# Nanobody designs against PTS lactose transporter subunit IIB

The target was PTS lactose transporter subunit IIB from Acidimicrobiia.

Target sequence, possibly a single domain of the protein: MKLIVFACEAGMGSSLMGANQLKKMVKKAKLDCTVIHAPVSQIPDNADVIVTHQSLASTAKAKLPSAAIVPFMMFFGDPAVKGVVDKLKNGQAIESQV

Starting nanobody, numbered sequentially rather than by an antibody scheme: QVQLVESGGGLVQAEGSLRLSCLVSGDVSLDDLLGWYRQAPGKQREFVARIIGDDRIEYADSVRGRFTISKDNSKKTLYLQMGSLQPEDTAVYYCRLLFFRDYWGQGTQVTVSS

Predicted starting complex, target first:
């Protein structure tokens, strides 16, 4: 069971929409994984995948080097986010892109 | 504007039980990370238990099997059921919510007499 973290800057409300979209996609696909939203500075140490804006990707990697970092550019509709869901649906490994 | 208020602490004899509650107020949801931490006198604050999402539950080794964390989303309340209490469990217990920011309660004292 994967722990997926949609990571943001503390207090960034616009990232909540992106996080909720990812949660909805995972639920619709009936995937056995947990999705949470968290500030990048507070990512749980057992996160498997961190989905975050490209501006935060190096910070997320430094915070938790063991996690797969998947950057996006758009908070809504970014194909990188769908790519995570598709790989999980297919049982494929999610490789860090940083 | 977000407040976490712990309650249910007190004095209890060894092998006794207590149930802690943490009422969350403000414009937040309980969908991300909720937890209990504790700090004994002269020690650093330590992890006790957490819920990640709705169903991912984790415990510190020292409390596994004795404590049970739960939440009620409709009441915006986090709980810690503490059983088989020992003097080593004596501490101030803190509620934590991670949502946009890291929020903490003011704590509730639990004292376990031998």
């Amino acid at each position: 069971m994967k722990l997926i973290v949609f990571a943001c800057e503390a207090g960034m409300g616009s990232s909540l929409m992106g996080a909720n979209q990812l949660k909805k996609m995972v639920k619709k696909a009936k995937l056995d994984c947990t999705v949470i939203h968290a500030p990048v500075s507070q990512i749980p140490d057992n996160a498997d995948v961190i989905v975050t804006h490209q501006s935060l990707a190096s910070t997320a990697k430094a915070k938790l080097p063991s996690a797969a970092i998947v950057p996006f550019m758009m908070f809504f509709g970014d194909p990188a986010v769908k790519g995570v869901v598709d790989k999980l649906k297919n049982g494929q490994a999610i490789e860090s892109q940083v | 504007q977000v407040q976490l208020v712990e309650s249910g602490g007190g004095l209890v004899q060894a092998e006794g039980s207590l149930r802690l509650s943490c009422l969350v107020s403000g414009d937040v949801s309980l969908d991300d990370l909720l937890g209990w931490y504790r700090q004994a006198p002269g020690k650093q604050r330590e992890f006790v238990a957490r819920i990640i999402g709705d169903d991912r539950i984790e415990y510190a080794d020292s409390v596994r099997g004795r404590f049970t964390i739960s939440k009620d989303n409709s009441k915006k309340t986090l709980y810690l059921q503490m059983g088989s209490l020992q003097p080593e469990d004596t501490a101030v217990y803190y509620c934590r919510l991670l949502f946009f920011r890291d929020y903490w309660g003011q704590g509730t004292q639990v004292t376990v007499s031998s």

All structures and binding outcomes described here were computed, and none was measured.

## CDR1 and CDR3 against target H37 and Q42

The first design carried D32Y in CDR1 of the binder, an edit predicted to weaken binding greatly. In the starting design, D32 formed a salt bridge with target K23, lay against I36 and H37, and hydrogen-bonded to the H37 backbone. The tyrosine variant could not be placed reliably on the target. A large aromatic ring probably did not suit a site where a short polar group reached the backbone of a target strand.

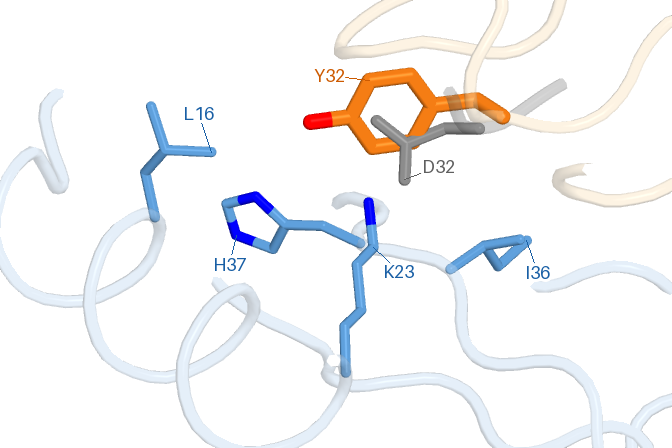
Binder edit D32Y with target L16, K23, I36 and H37; in all close-ups the old side chain is gray, the new one orange and the target's residues blue. Only one of the repeated predictions is pictured each time, with dashes for its possible hydrogen bonds; the discussion ignores those that don't recur across predictions.

When the starting binder underwent R96E in CDR3, its complex was predicted to form much less readily. R96 had hydrogen-bonded to Q42 in a target loop, and with glutamate no dependable binding geometry emerged. Glutamate is shorter than arginine, opposite in charge and unable to donate a side-chain hydrogen bond, and any of these differences could have mattered.

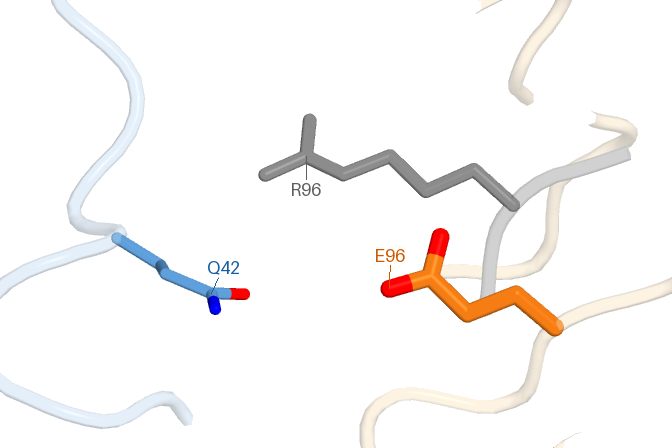
Binder edit R96E with target Q42.

With D102N, also in CDR3, predicted binding fell far below that of the starting design. Binder D102 had rested against target Q42, whereas the variant's position on the target was uncertain. Asparagine keeps nearly the same shape while removing the charge, so the lost contact alone did not explain so large an effect.

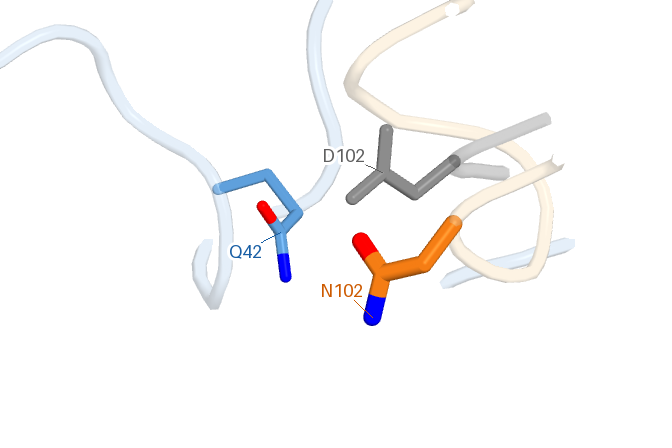
Binder edit D102N, overlaid on the earlier design's pose, with target Q42.

The edit D32N strengthened predicted binding relative to the starting design. Binder N32 gave up the salt bridge with target K23, but kept the packing against I36 and H37 and the hydrogen bond to the H37 backbone, and it added a further hydrogen bond to H37. In CDR3, binder F99 shifted from target L16 to H37, and binder L98 lost contact with target P39.

An amide can both donate and accept hydrogen bonds, which may have suited this strand better than a carboxylate of the same size. The K23 salt bridge was evidently dispensable. D32N was carried forward, and this design became the current lead.

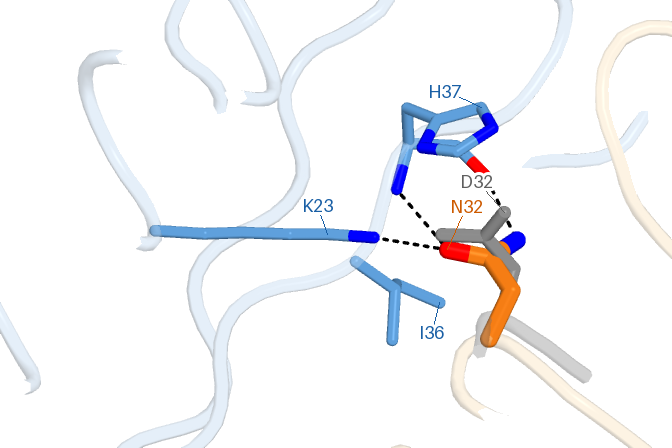
Binder edit D32N with target K23, I36 and H37.

## CDR2 near the target's N-terminus and T34

When the current lead underwent G53R in CDR2, the complex was predicted to form far less readily. Binder G53 had only grazed target T34 and I36, and the arginine variant had no well-defined placement. Glycine may have been needed to leave room beside the strand, or to allow a loop conformation that larger residues disfavor.

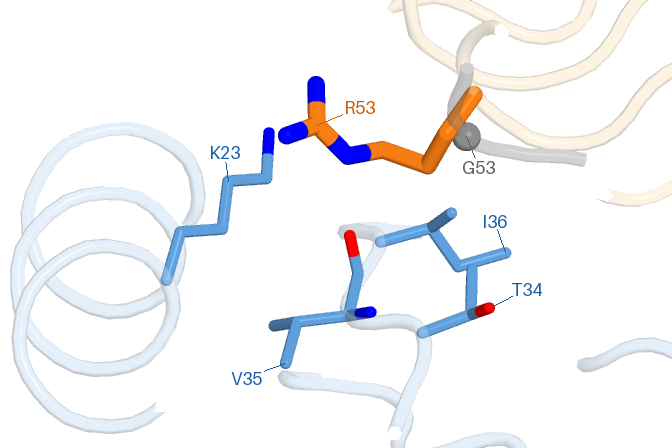
Binder edit G53R with target K23, T34, V35 and I36.

With R56T, modelled binding weakened sharply against the current lead. Binder R56 had stretched along target M1 and T34 and hydrogen-bonded to the M1 backbone. No trustworthy complex was obtained with threonine, whose short side chain presumably could not span the same distance.

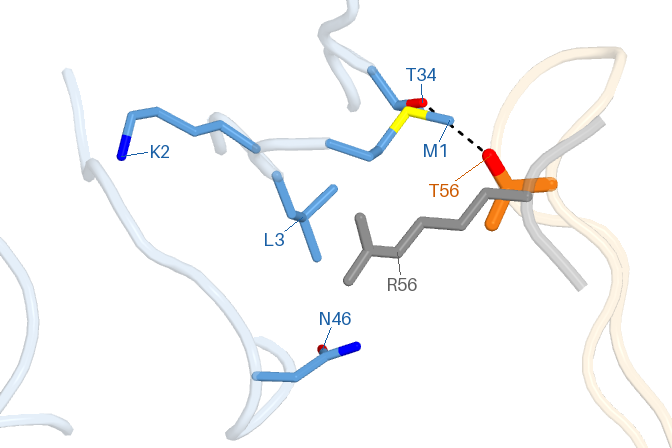
Binder edit R56T with target M1, K2, L3, T34 and N46.

## The target's Q42 loop and the CDR1 contact region

R96E, this time made in the current lead with N32 present, weakened predicted binding. The hydrogen bond from binder R96 to target Q42 disappeared, and E96 made no persistent contact with the target. Binder F100 also lost its packing against target H37. The penalty was smaller than it had been in the starting design, but its direction was the same, suggesting that R96 helped to hold CDR3 in place.

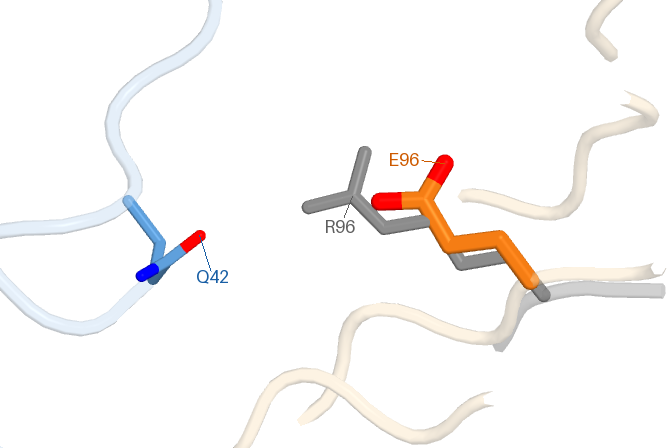
Binder edit R96E with target Q42.

When the binder underwent D31Q in CDR1, its complex was predicted to form less readily than that of the current lead. Both the aspartate and the glutamine made only marginal contact with K23 on a target helix, so the contacts did not account for the decline. One possibility was the loss of a loose attraction between the negative side chain and the lysine.

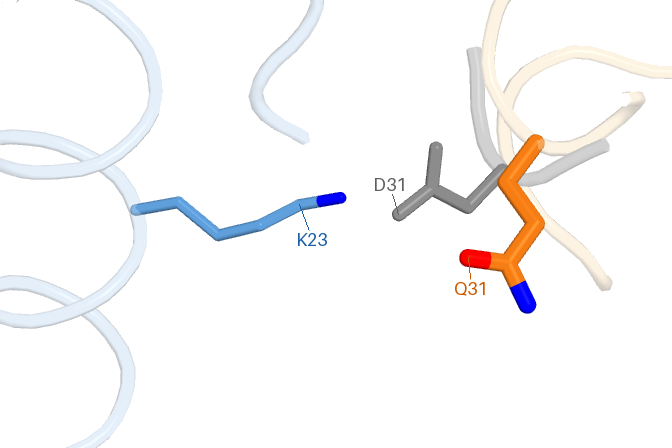
Binder edit D31Q with target K23.

With R96S, predicted binding dropped far below that of the current lead. The variant could not be positioned with confidence, leaving no evidence of a replacement for the bond between binder R96 and target Q42. Because neutral serine also fared poorly, the glutamate results were unlikely to reflect negative charge alone. The position appeared to need the reach, hydrogen-bond donors or positive charge of arginine.

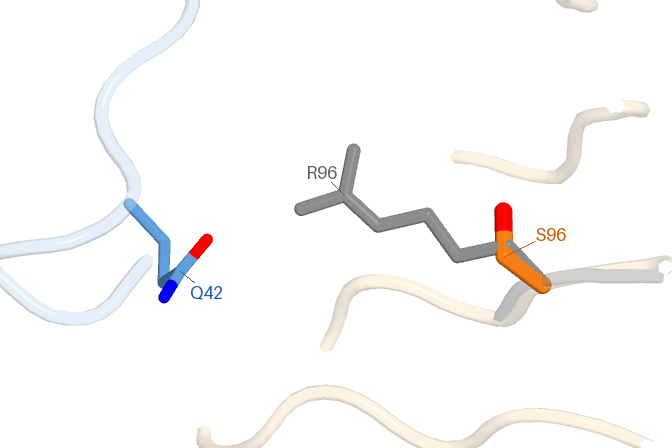
Binder edit R96S, overlaid on the earlier design's pose, with target Q42.

The CDR1 edit L30F left predicted binding essentially unchanged. Neither leucine nor phenylalanine at this position made lasting contact with the target, which probably explained why the larger ring was tolerated. Elsewhere, binder F99 moved from target H37 back to L16, and binder N32 lost its additional hydrogen bond to H37, with no clear net effect. The edit was not retained.

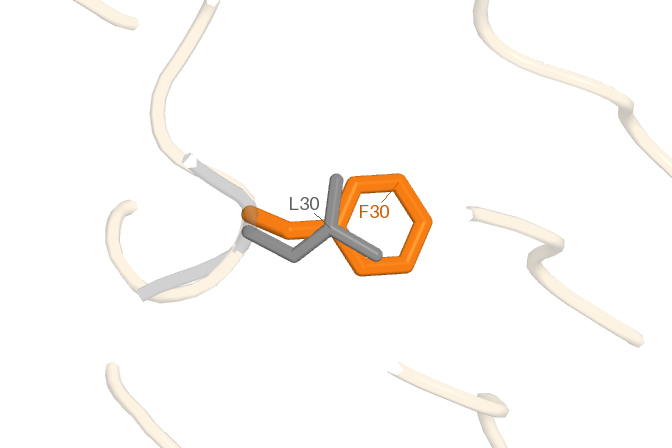
Binder edit L30F, with no target residue near enough to be drawn.

When the current lead underwent N32L, the complex was predicted to form much less readily. Binder N32 had both packed against target I36 and H37 and hydrogen-bonded to H37, while the leucine variant yielded no reliable arrangement. Leucine resembles asparagine in outline, but its side chain cannot form hydrogen bonds. The result suggested that filling this space with a nonpolar group was not enough.

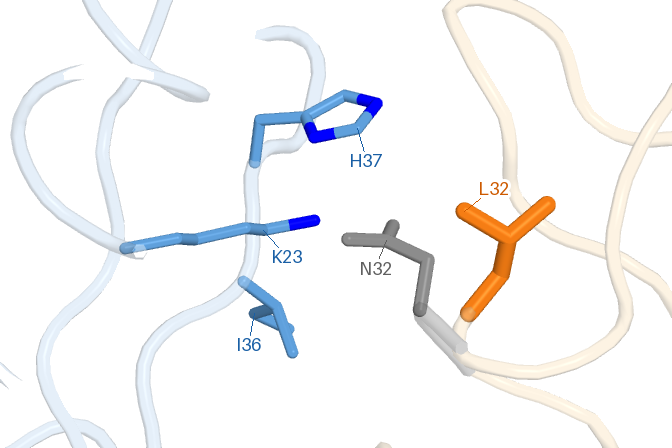
Binder edit N32L, overlaid on the earlier design's pose, with target K23, I36 and H37.

With N32T, computed binding weakened relative to the current lead. Binder T32 only brushed target I36 and H37, and the hydrogen bonds to H37 were gone. Neighboring binder D31 now engaged target K23 through a salt bridge, packing and a backbone hydrogen bond, while binder R50 lost its hydrogen bond to target N46.

The new K23 contacts did not make up for these losses. Across the residues tried at position 32, the best fit seemed to be a compact side chain with a polar group at the reach of aspartate or asparagine, which the hydroxyl of threonine falls short of.

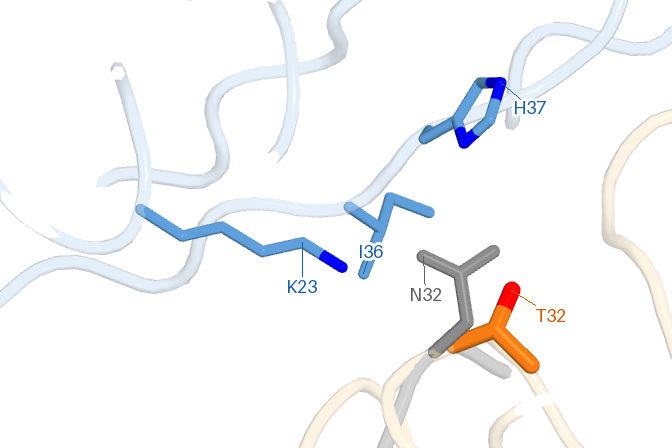
Binder edit N32T with target K23, I36 and H37.

## CDR2 and CDR3 around the target's strands and G11 loop

R56G in CDR2 weakened predicted binding compared with the current lead. Removing the side chain eliminated the hydrogen bond to the target M1 backbone and the packing against M1 and T34, and G56 had no sustained contact of its own. Binder D31 again gained a salt bridge with target K23, and again this was insufficient. The result was consistent with a useful role for the long arginine side chain.

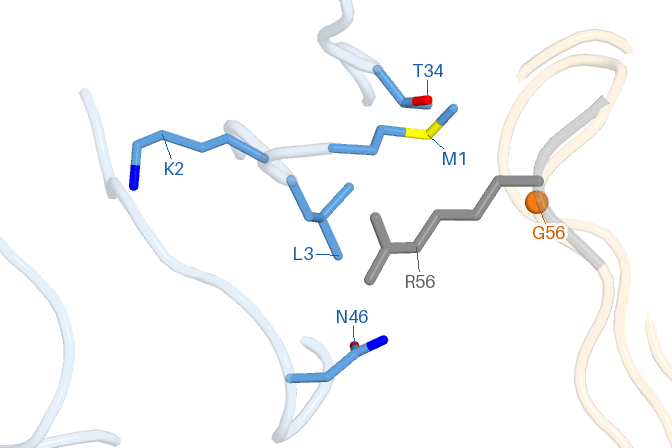
Binder edit R56G with target M1, K2, L3, T34 and N46.

When the binder underwent I52F, also in CDR2, the complex was predicted to form far less readily than that of the current lead. Binder I52 had sat against L3 and I36, a hydrophobic patch on the target's strands. The phenylalanine variant did not settle into a credible binding mode. Since both residues are nonpolar, the likely difficulty was the size and shape of the rigid ring.

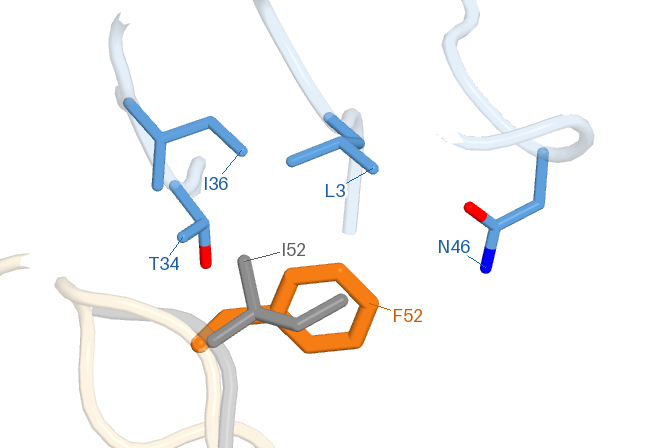
Binder edit I52F, overlaid on the earlier design's pose, with target L3, T34, I36 and N46.

With F100L in CDR3, predicted binding improved greatly over the current lead. Binder F100 had lain against target L16 and H37. L100 kept the H37 packing, formed a hydrogen bond to H37 through its own backbone, and restored a backbone-to-backbone hydrogen bond with target G11 that had been present in the starting design. Adjacent binder F99 took over the contact with target L16.

The smaller side chain probably let the CDR3 main chain sit closer to the target while preserving hydrophobic contact. F100L was carried forward alongside D32N, and this design became the current lead.

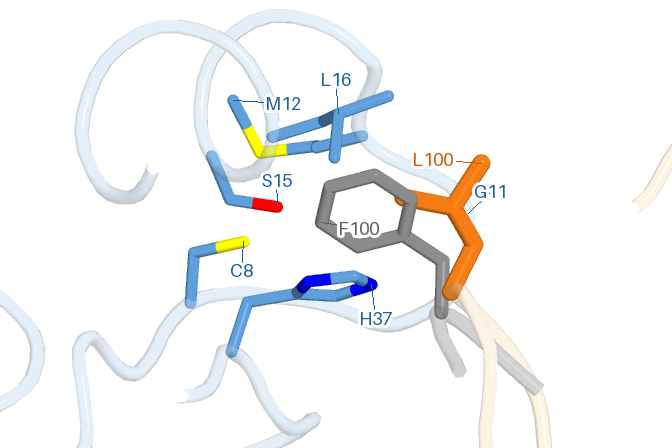
Binder edit F100L with target C8, G11, M12, S15, L16 and H37.

The edit R56V weakened predicted binding relative to this lead. Binder V56 still packed against target T34 but lost both the packing and the backbone hydrogen bond at M1, and a new contact between binder L33 and target P44 did not compensate. Threonine, glycine and valine thus all fell short of arginine, plausibly because none could reach M1. The contacts did not show why threonine had been the most costly.

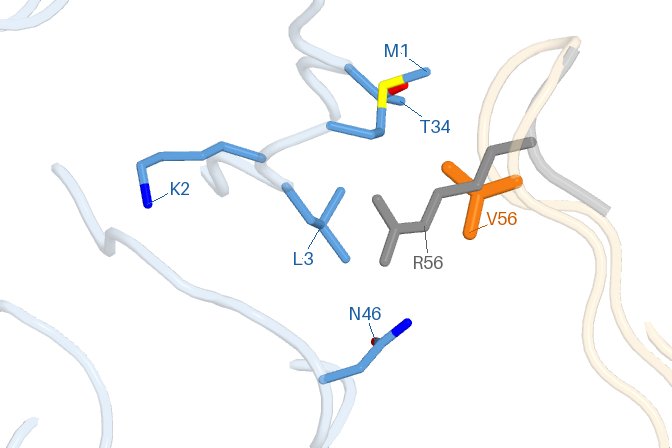
Binder edit R56V with target M1, K2, L3, T34 and N46.

## The resulting interface and the target's preferences

The best design overall combined D32N and F100L. It was predicted to bind far better than the starting nanobody, although its modelled interface was only moderately certain.

Final sequence: QVQLVESGGGLVQAEGSLRLSCLVSGDVSLDNLLGWYRQAPGKQREFVARIIGDDRIEYADSVRGRFTISKDNSKKTLYLQMGSLQPEDTAVYYCRLLFLRDYWGQGTQVTVSS

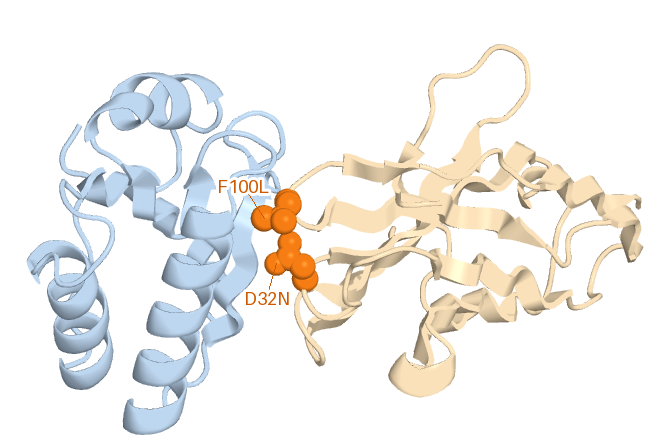
The whole final complex, with the target in pale blue, the binder in pale orange and the side chains that differ from the start as orange spheres.

The predictions favored an interface centered on target I36 and H37. At binder position 32, they preferred asparagine, a compact amide able to hydrogen-bond to the strand. At position 100, they preferred leucine to phenylalanine, with the binder backbone bonding to target G11 and H37 and binder F99 covering target L16 and H37. Isoleucine at position 52 suited the target's L3 and I36 patch, and glycine was preferred to arginine at position 53.

Around this center, the predictions favored long hydrogen-bond donors, with binder R56 reaching the target M1 backbone and binder R96 reaching target Q42. Aspartate was preferred to an amide at binder positions 31 and 102, for reasons that remained unclear. Binder R50 and E58 bonded to target N46, R50 also paired with D45, L98 lay against P39 and Q42, and R101 touched G11, but none of these binder positions was varied.

The predictions argued against bulky side chains at binder positions 32, 52 and 53, against leucine or threonine at 32, and against shortening the arginine at 56 or 96. They also gave little reason to pursue a salt bridge with target K23 at the expense of hydrogen bonds to H37 or M1.